# Mutational analysis of a minibinder against a bacterial acetyltransferase

The target is a bacterial acetyltransferase of the isoleucine patch superfamily.

Target sequence: MSKSVVITGRLIISIDKRSTVSIGDHVVLNSVVSKNSLEARGPVIIKSLSPSARIKIGPETGITSSTISAMIDVTIGARVLIGSGCIITDSDHHIVRPQEGRSRRHLGLPAAEPHHAVMIEDDVFIGARSIVLKGVTIGRGSVIGAGSVVSRNIAPNTIAAGNPCMPVGKVGE

Starting binder sequence: MRFEIGDGLVIELESDEPQHEINAAWIFYEAWKDDADPDDEELVEDFLEKIREKAEKYGAKVPQ

Predicted structure:
Amino acid sequence: MSKSVVITGRLIISIDKRSTVSIGDHVVLNSVVSKNSLEARGPVIIKSLSPSARIKIGPETGITSSTISAMIDVTIGARVLIGSGCIITDSDHHIVRPQEGRSRRHLGLPAAEPHHAVMIEDDVFIGARSIVLKGVTIGRGSVIGAGSVVSRNIAPNTIAAGNPCMPVGKVGE
Amino acid sequence: MRFEIGDGLVIELESDEPQHEINAAWIFYEAWKDDADPDDEELVEDFLEKIREKAEKYGAKVPQ
């Protein structure tokens, strides 16, 4: 039996009927649901929010109980590890600034802008419960500490953590 | 392998041979089918149809 893609537990898919989802060879999507009340984990969620949105998950990548939500483009490279409870998104999901005197509650989704695309390059490790925000590129080989909020690009081979997520060292040094 | 579903949805599942690509598509289909939004029922059914068509085209078997 091939193990091209391994899905454990429930995978929630909510994709726009004109979007693209690409999943590479040997990807693992692990939805861990704990019966232990001390730790609640959820499904892996793959969501596209608009026509022409693209989600790509490169080969050998593993994702645990995390949400990927794309308005324009979320690209995850090869051999990436995404720890439990992460959110990776290229959208704010709501318009932040009021427009034409209207409340945020009554505005639709933000417009998709190309620079909002998210890129997680090859061999990146993202620690549990981290958030990757619109427009971020996390460079090849970098390590993101658990619980981080990544709102700016991270250079390759960088160890970064915190909110805001900031470099704290280099991988291999 | 590329699956074009409905009026523009694209699902791509790549592996080293057609049987493995069909197996991956089946796994994705089953996961989607079990929790699909009712509004997506036609897309999910079309994906199943496309899996069967591609399997026949490439001489692969649909699992289960």
């Amino acid at each position: 039996m091939s193990k091209s893609v391994v899905i454990t537990g429930r995978l929630i898919i909510s994709i726009d009927k004109r979007s693209t989802v690409s999943i590479g060879d040997h990807v693992v999507l692990n939805s861990v649901v704990s019966k232990n009340s001390l730790e609640a984990r959820g499904p892996v969620i793959i969501k596209s929010l608009s026509p022409s949105a693209r989600i790509k998950i490169g080969p050998e990548t593993g994702i645990t109980s995390s949400t990927i939500s794309a308005m324009i483009d979320v690209t995850i490279g090869a051999r990436v590890l995404i720890g439990s409870g992460c959110i990776i998104t290229d959208s704010d999901h709501h318009i932040v600034r009021p427009q034409e005197g209207r409340s945020r509650r009554h505005l639709g989704l933000p417009a998709a802008e190309p620079h909002h695309a998210v890129m997680i390059e090859d061999d990146v490790f993202i620690g549990a419960r981290s958030i990757v925000l619109k427009g971020v590129t996390i460079g090849r080989g970098s390590v993101i500490g658990a619980g981080s909020v990544v709102s700016r690009n991270i250079a390759p081979n960088t160890i970064a953590a915190g909110n805001p997520c900031m470099p704290v060292g280099k991988v291999g040094e | 392998m590329r699956f074009e579903i409905g009026d523009g949805l694209v699902i791509e599942l790549e592996s080293d041979e057609p049987q493995h690509e069909i197996n991956a598509a089946w796994i994705f289909y089953e996961a989607w089918k079990d929790d699909a939004d009712p509004d997506d029922e036609e897309l999910v059914e079309d994906f199943l149809e496309k899996i069967r068509e591609k399997a026949e085209k490439y001489g692969a078997k649909v699992p289960q």

All structures and binding effects are computed rather than measured, and may be mistaken.

## 1. V10L/D35Q

Were the starting binder, the first baseline, to take on V10L/D35Q, the predicted result would be a large loss of binding. Binder L10, on strand 2, keeps valine's backbone hydrogen bonds to target S19 and V21 and its contact with T20. On helix 1, binder Q35 rests against target I12, whereas D35 forms a salt bridge with target R10. The lost charge pair or leucine's lower strand propensity could contribute, but the two are not separated. Neither mutation is kept.

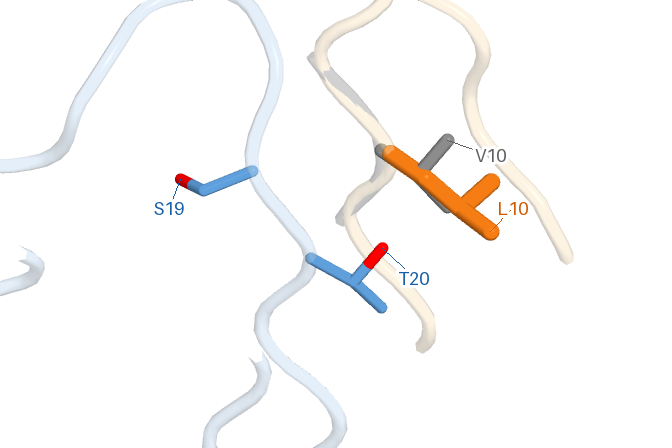
V10L beside target S19 and T20, with the old side chain gray, the new one orange and target residues blue. Throughout, dashed lines are the polar contacts of just the one model drawn; only those that persist from model to model count as bonds in the text.

## 2. I5L

If the baseline is edited by I5L, it is expected to bind much less strongly. Binder I5, on strand 1, only grazes target K17, and leucine makes no persistent contact. Nearby, binder L9 loses its backbone hydrogen bond and packing with target K17, and binder W32 leaves target I15. New contacts from binder D7 to target K17 and R18, and from binder L9 to target S19, apparently do not compensate. The effect may be indirect, through repacking of the binder. I5 stays.

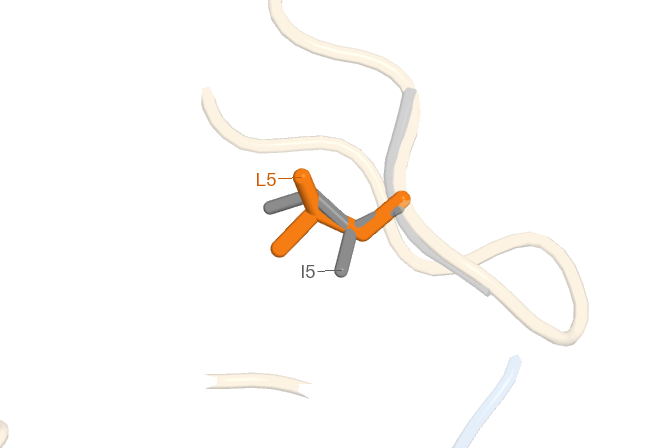
I5L, with no target residue near enough to be drawn.

## 3. A24N

For the A24N variant, the predicted verdict is an improved binder. Binder A24, on helix 1, simply lies against target V5. Asparagine preserves that contact and adds hydrogen bonds to the V5 backbone and to target D25. Binder S15 and D35 gain packing against target D25 and R10, respectively, while binder E14 loses its backbone bond to D25. The amide probably helps by bridging two target loops, which a methyl group cannot do. A24N enters the baseline.

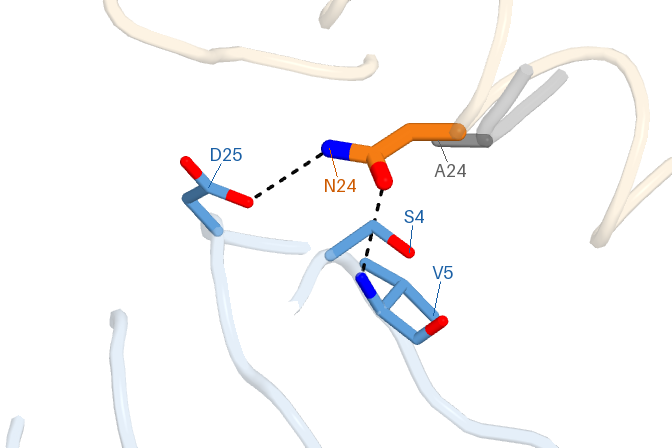
A24N with target S4, V5 and D25.

## 4. G8E/V10S

Were the baseline to acquire G8E/V10S, computed binding would fall sharply. In the baseline, binder G8 skims target K17, R18 and S19, while binder V10 pairs with the target backbone and covers target T20. The variant cannot be placed reliably on the target, so its contacts are unknown. Serine may weaken the pairing strand, or glutamate may disfavor a conformation open to glycine. Both mutations are dropped.

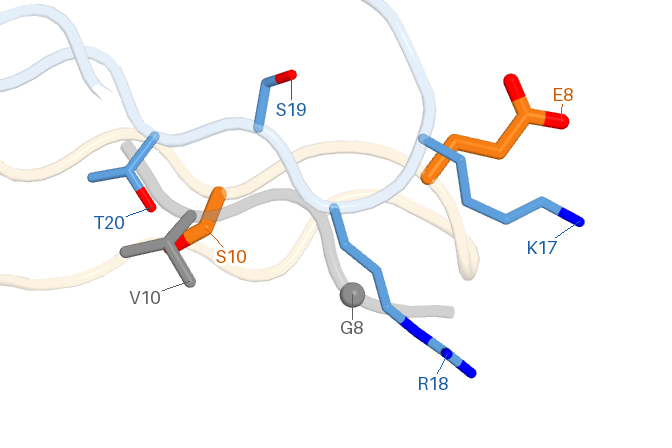
G8E/V10S with target K17, R18, S19 and T20.

## 5. L9R/S15A

If the baseline receives L9R/S15A, it is predicted to bind more strongly. Binder L9 contacts target I15 and K17 and shares a backbone hydrogen bond with K17. R9 instead bonds to the I15 backbone and lies along target I15, D16 and K17. Binder A15 gives up serine's hydrogen bond to target D25 but still touches it.

Elsewhere, binder D7 and E14 gain backbone bonds to target R18 and I23, respectively, and binder I11 meets target I15, while binder L43 leaves target K17. Arginine's long stem and polar tip plausibly suit this loop, although its contribution is not isolated. Both mutations join A24N in the baseline.

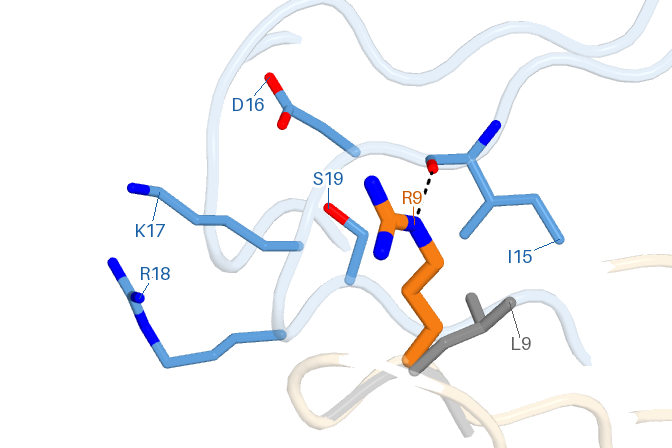
L9R with target I15, D16, K17, R18 and S19.

## 6. R9K

For R9K, the modelled verdict is an impaired binder. Like arginine, binder K9 hydrogen-bonds to the backbone of target I15 and runs along I15, D16 and K17. Binder F28 even gains a contact with target I7. The contacts therefore do not explain the decline, though it suggests that positive charge alone cannot replace the guanidinium group. R9 is retained.

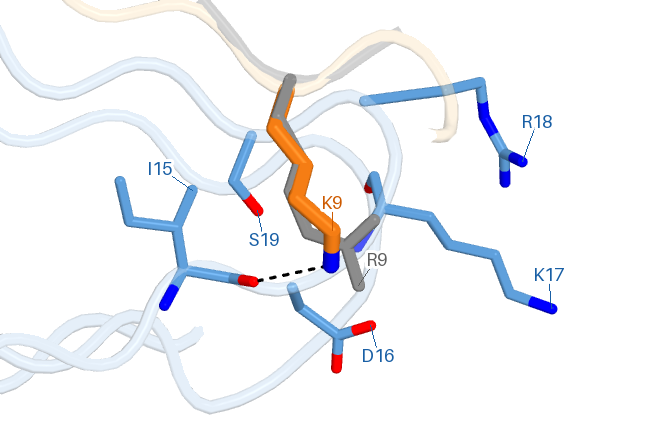
R9K beside target residues I15 through S19.

## 7. V10I/N24L

Were V10I/N24L introduced, the expected result would be a large loss of binding. Binder I10 reproduces valine's contacts with target S19, T20 and V21. Binder L24 still touches target V5, but lacks asparagine's contact with S4 and its hydrogen bonds to V5 and D25. Binder I27 also parts from target V5. Removal of the polar bridge is a plausible cause, although a cost from V10I cannot be excluded. The baseline is unchanged.

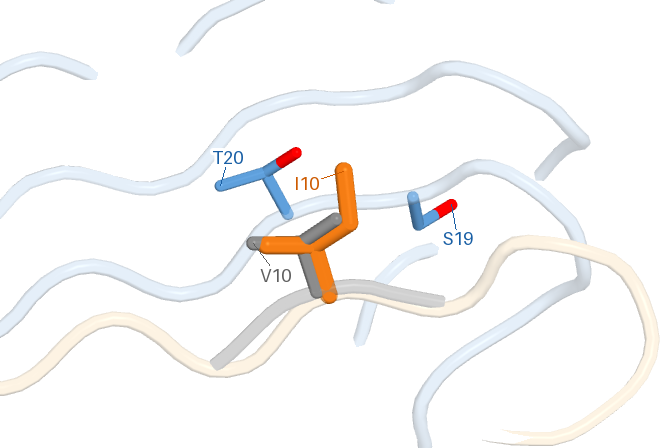
V10I with target S19 and T20.

## 8. W32F

If the binder is edited by W32F, it is predicted to bind less strongly. Either aromatic side chain at this helix 1 position sits against target I13, so no lost contact accounts for the difference. The larger indole may cover this nonpolar surface more fully or support the binder's own fold better. W32 remains.

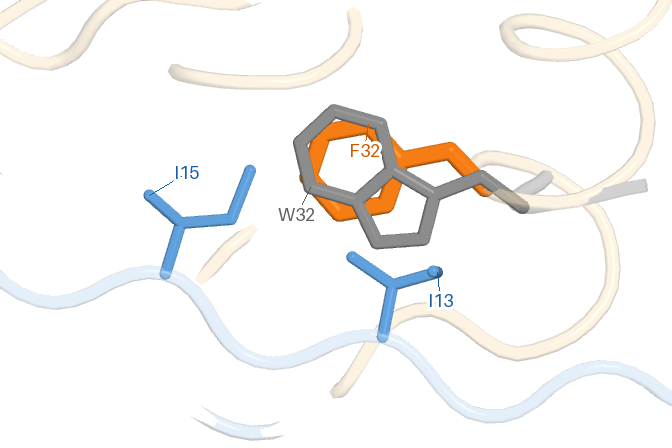
W32F with target I13 and I15.

## 9. L13M/H20Q

The computed verdict on L13M/H20Q is a roughly equivalent binder. Binder M13 takes over leucine's contact with target I23, consistent with a site that accepts another nonpolar chain of similar size. Binder Q20 touches target S4, whereas histidine touches K3. Binder D16 also ceases to sit near the like-charged target D25, with no evident net benefit. The pair is not carried forward.

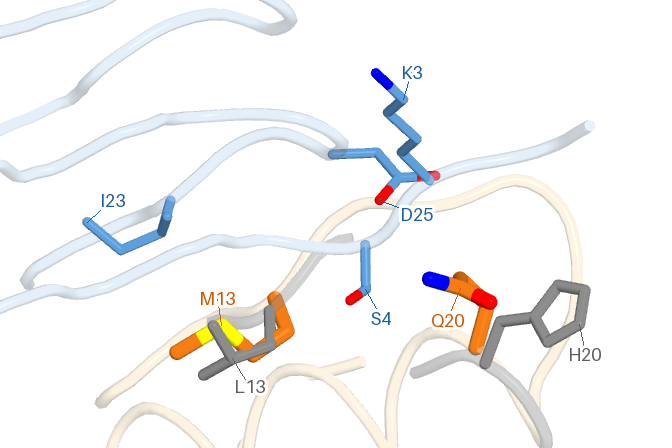
L13M/H20Q with target K3, S4, I23 and D25.

## 10. D7S

Were the binder to take on D7S, predicted binding would drop steeply. Binder D7, in the loop before strand 2, lies against target K17 and forms a backbone hydrogen bond with target R18. No dependable bound arrangement emerges for the variant. Serine could in principle make the same backbone bond, so aspartate may matter for its charge beside these basic residues or for shaping the loop. D7 is kept.

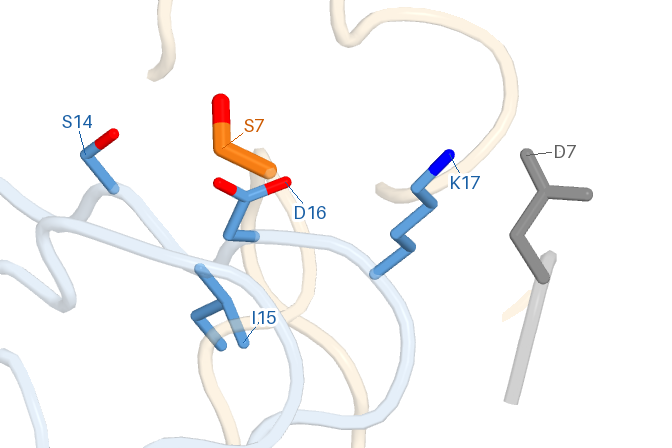
D7S laid onto the baseline pose, with target S14, I15, D16 and K17.

## 11. I11N/W32M

If I11N/W32M is applied, the binder is expected to hold the target far less strongly. In the baseline, binder I11 and W32 cover target I15 and I13, respectively. The variant's placement is too uncertain to assign contacts. One mutation puts a polar amide against a nonpolar patch and the other removes a broad ring, so either could undermine hydrophobic packing. Neither is adopted.

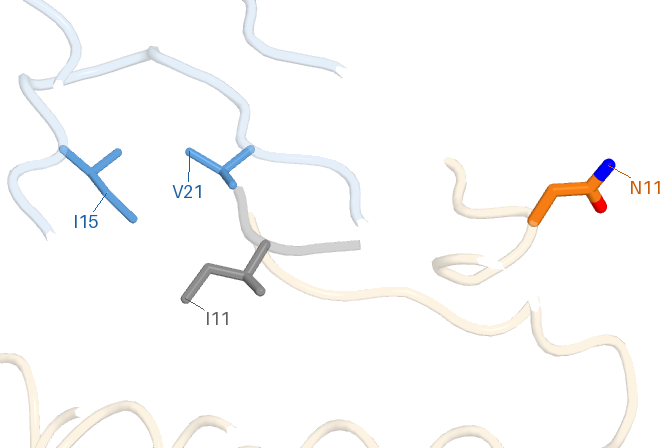
I11N superimposed on the baseline pose, with target I15 and V21.

## 12. V10T/N24G

For V10T/N24G, the predicted verdict is a severely impaired binder. Its position on the target is unresolved. Glycine lacks the side chain with which binder N24 links target V5 and D25, and it tends to destabilize helices. Threonine keeps the branching of binder V10 but adds polarity beside target T20. The share of each mutation is unknown, and the baseline stands.

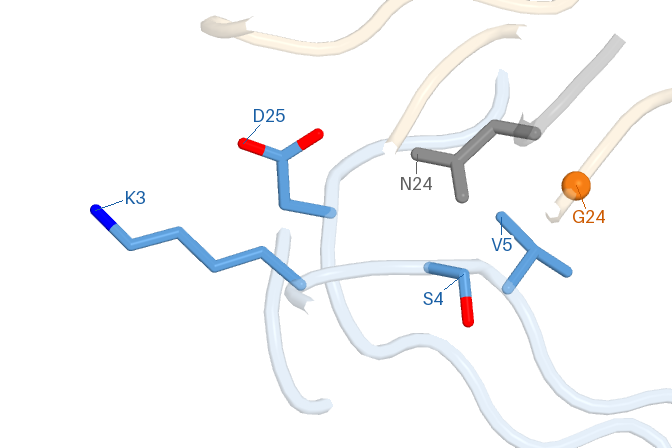
N24G with target K3, S4, V5 and D25.

## 13. G8R/D35N

Were the baseline to acquire G8R/D35N, there would be little change in modelled binding. Binder R8 leans on target R18, which glycine only brushes. Binder N35 stays against target R10 but loses the salt bridge and the contact with target I12. Either the salt bridge contributes little, or the new contact at binder position 8 offsets its loss. The variant is set aside.

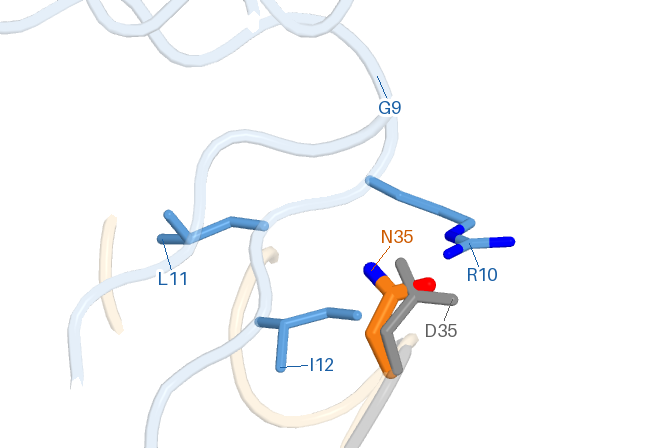
D35N with target G9, R10, L11 and I12.

## 14. E14D

If the binder is edited by E14D, it is predicted to bind about as strongly. Binder E14 makes backbone hydrogen bonds with target I23 and D25, and D14 keeps only the latter. The charge is conserved and these contacts use the main chain, which may explain why a shorter side chain is tolerated. The baseline keeps E14.

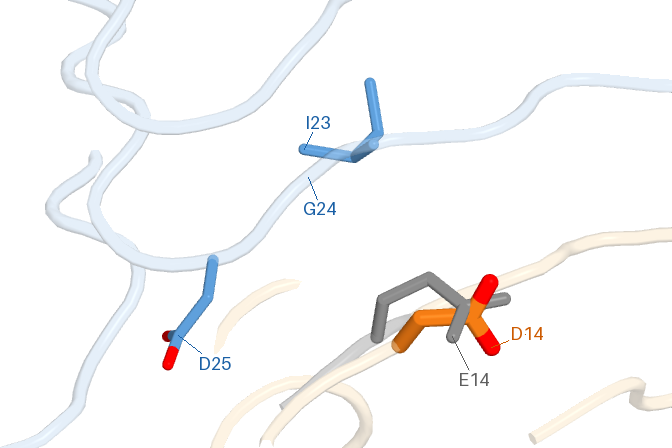
E14D with target I23, G24 and D25.

## 15. E12Q/D35S

The expected verdict on E12Q/D35S is a comparable binder. Binder Q12 maintains the backbone bonds to target V21 and I23 and still touches S22, though it no longer hydrogen-bonds to it. Binder S35 remains against target R10, trading the salt bridge and the I12 contact for a hydrogen bond to the backbone of target L11. Together with variant 13, this suggests that the salt bridge is replaceable. Neither mutation is taken up.

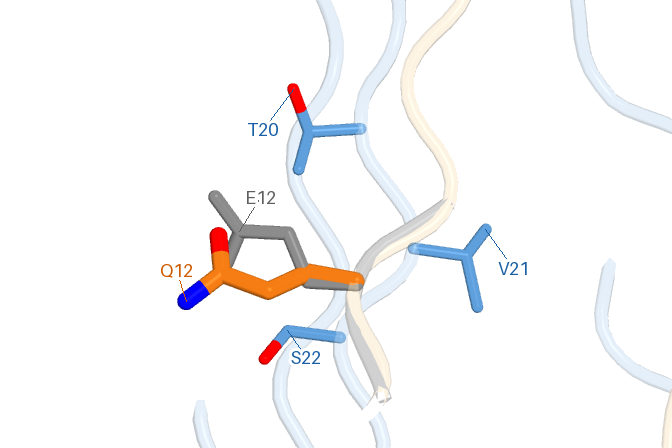
E12Q with target T20, V21 and S22.

## 16. G8Q/F28W

Were G8Q/F28W introduced, the computed result would be a large loss of binding. Binder Q8 makes fuller contact with target R18 than glycine does. Binder W28 keeps phenylalanine's contacts with target L11, I13 and I23 and also reaches V21 and I46, so more contact does not ensure a better fit. Because arginine at binder position 8 is tolerated in variant 13, crowding by the indole seems the likelier cause, but it is not tested alone. The baseline is retained.

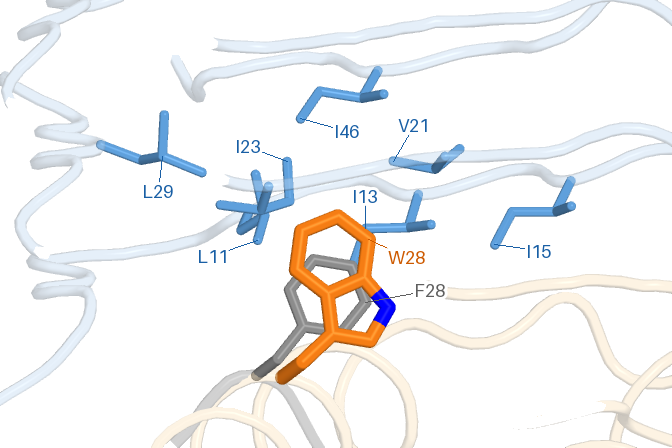
F28W with target L11, I13, I15, V21, I23, L29 and I46.

## 17. L13N/F28Y

If the baseline receives L13N/F28Y, it is predicted to bind far less strongly. Binder N13 scarcely reaches target I23, against which leucine rests. Binder Y28 keeps target I23 but contacts V5 and I7 in place of L11 and I13. Binder W32 also loses target I13, and binder E14 loses its backbone bond to target I23. Added polarity in this hydrophobic cluster probably disturbs its packing, through either mutation or both. Both are discarded.

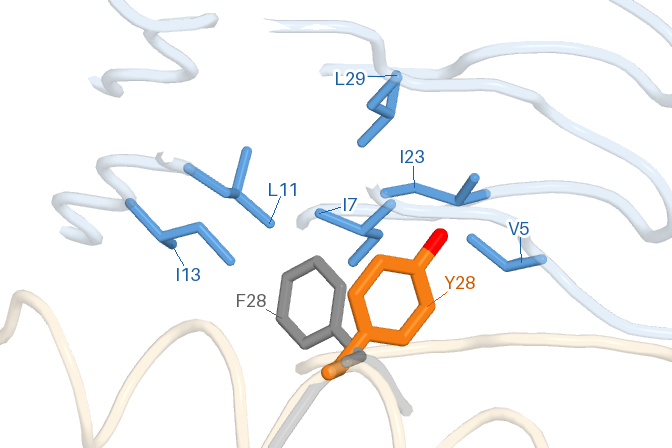
F28Y with target V5, I7, L11, I13, I23 and L29.

## 18. R9W/D35T

For R9W/D35T, the modelled verdict is a greatly impaired binder. Binder W9 still lies along target I15, D16 and K17 but lacks arginine's hydrogen bond to the I15 backbone. The backbone bond from binder D7 to target R18 and the contact from binder I11 to target I15 also disappear. Binder T35 loses the salt bridge, touches target R10 and L11, and bonds to the L11 backbone. This resembles the tolerated serine of variant 15, which points toward R9W without isolating it. The baseline is unchanged.

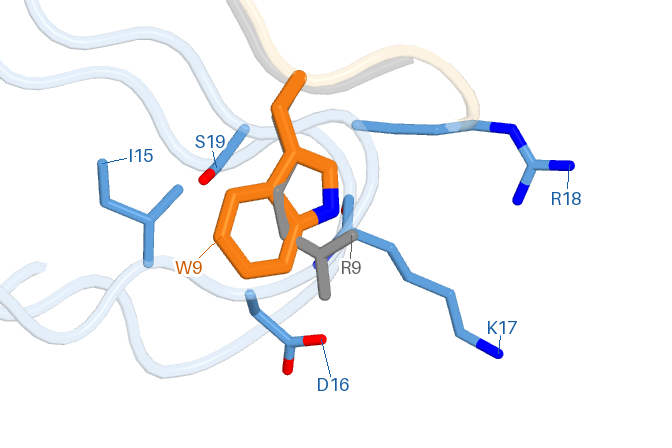
R9W with target I15, D16, K17, R18 and S19.

## Final design and interface preferences

The best design overall is L9R/S15A/A24N, which is predicted to bind far more strongly than the starting binder and has a confidently modelled interface.

Final binder sequence: MRFEIGDGRVIELEADEPQHEINNAWIFYEAWKDDADPDDEELVEDFLEKIREKAEKYGAKVPQ

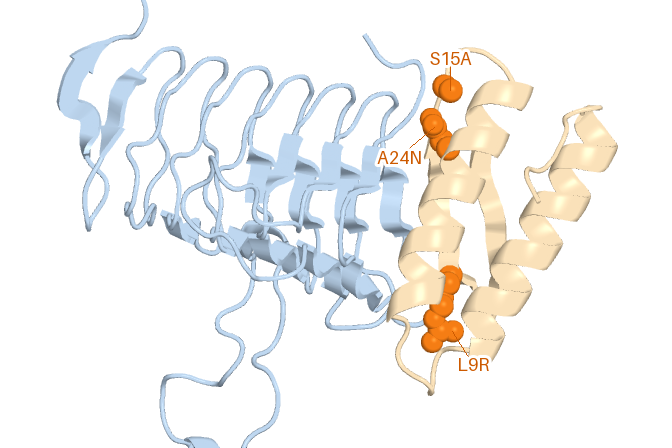
The final complex, with the target pale blue, the binder pale orange and the L9R/S15A/A24N side chains as orange spheres.

The predictions favor a binder strand that pairs with the target backbone from R18 to D25, using binder positions 7, 10, 12 and 14. Conservative changes at 12 and 14 appear tolerated. Valine is the safest choice at 10, since every replacement fares much worse, although always alongside a second mutation.

Beside this strand, the predictions favor nonpolar cover for target V5, I7, L11, I13, I15 and I23, supplied by binder I11, L13, I27, F28, A31 and W32. Tryptophan is preferred to phenylalanine at binder position 32, and methionine appears acceptable at 13. Asparagine at 11 or 13 and a larger or more polar ring at 28 are best avoided, though that evidence comes from double mutants.

At the edges of this patch, side chains that hydrogen-bond to target loops are favored. Binder N24 links target V5 and D25, and binder R9 engages the backbone of target I15, where lysine is a poorer substitute. The salt bridge from binder D35 to target R10 appears replaceable. Binder I5 and D7 should be left in place, since I5L and D7S each cause a large predicted loss of binding, even though I5 hardly reaches the target.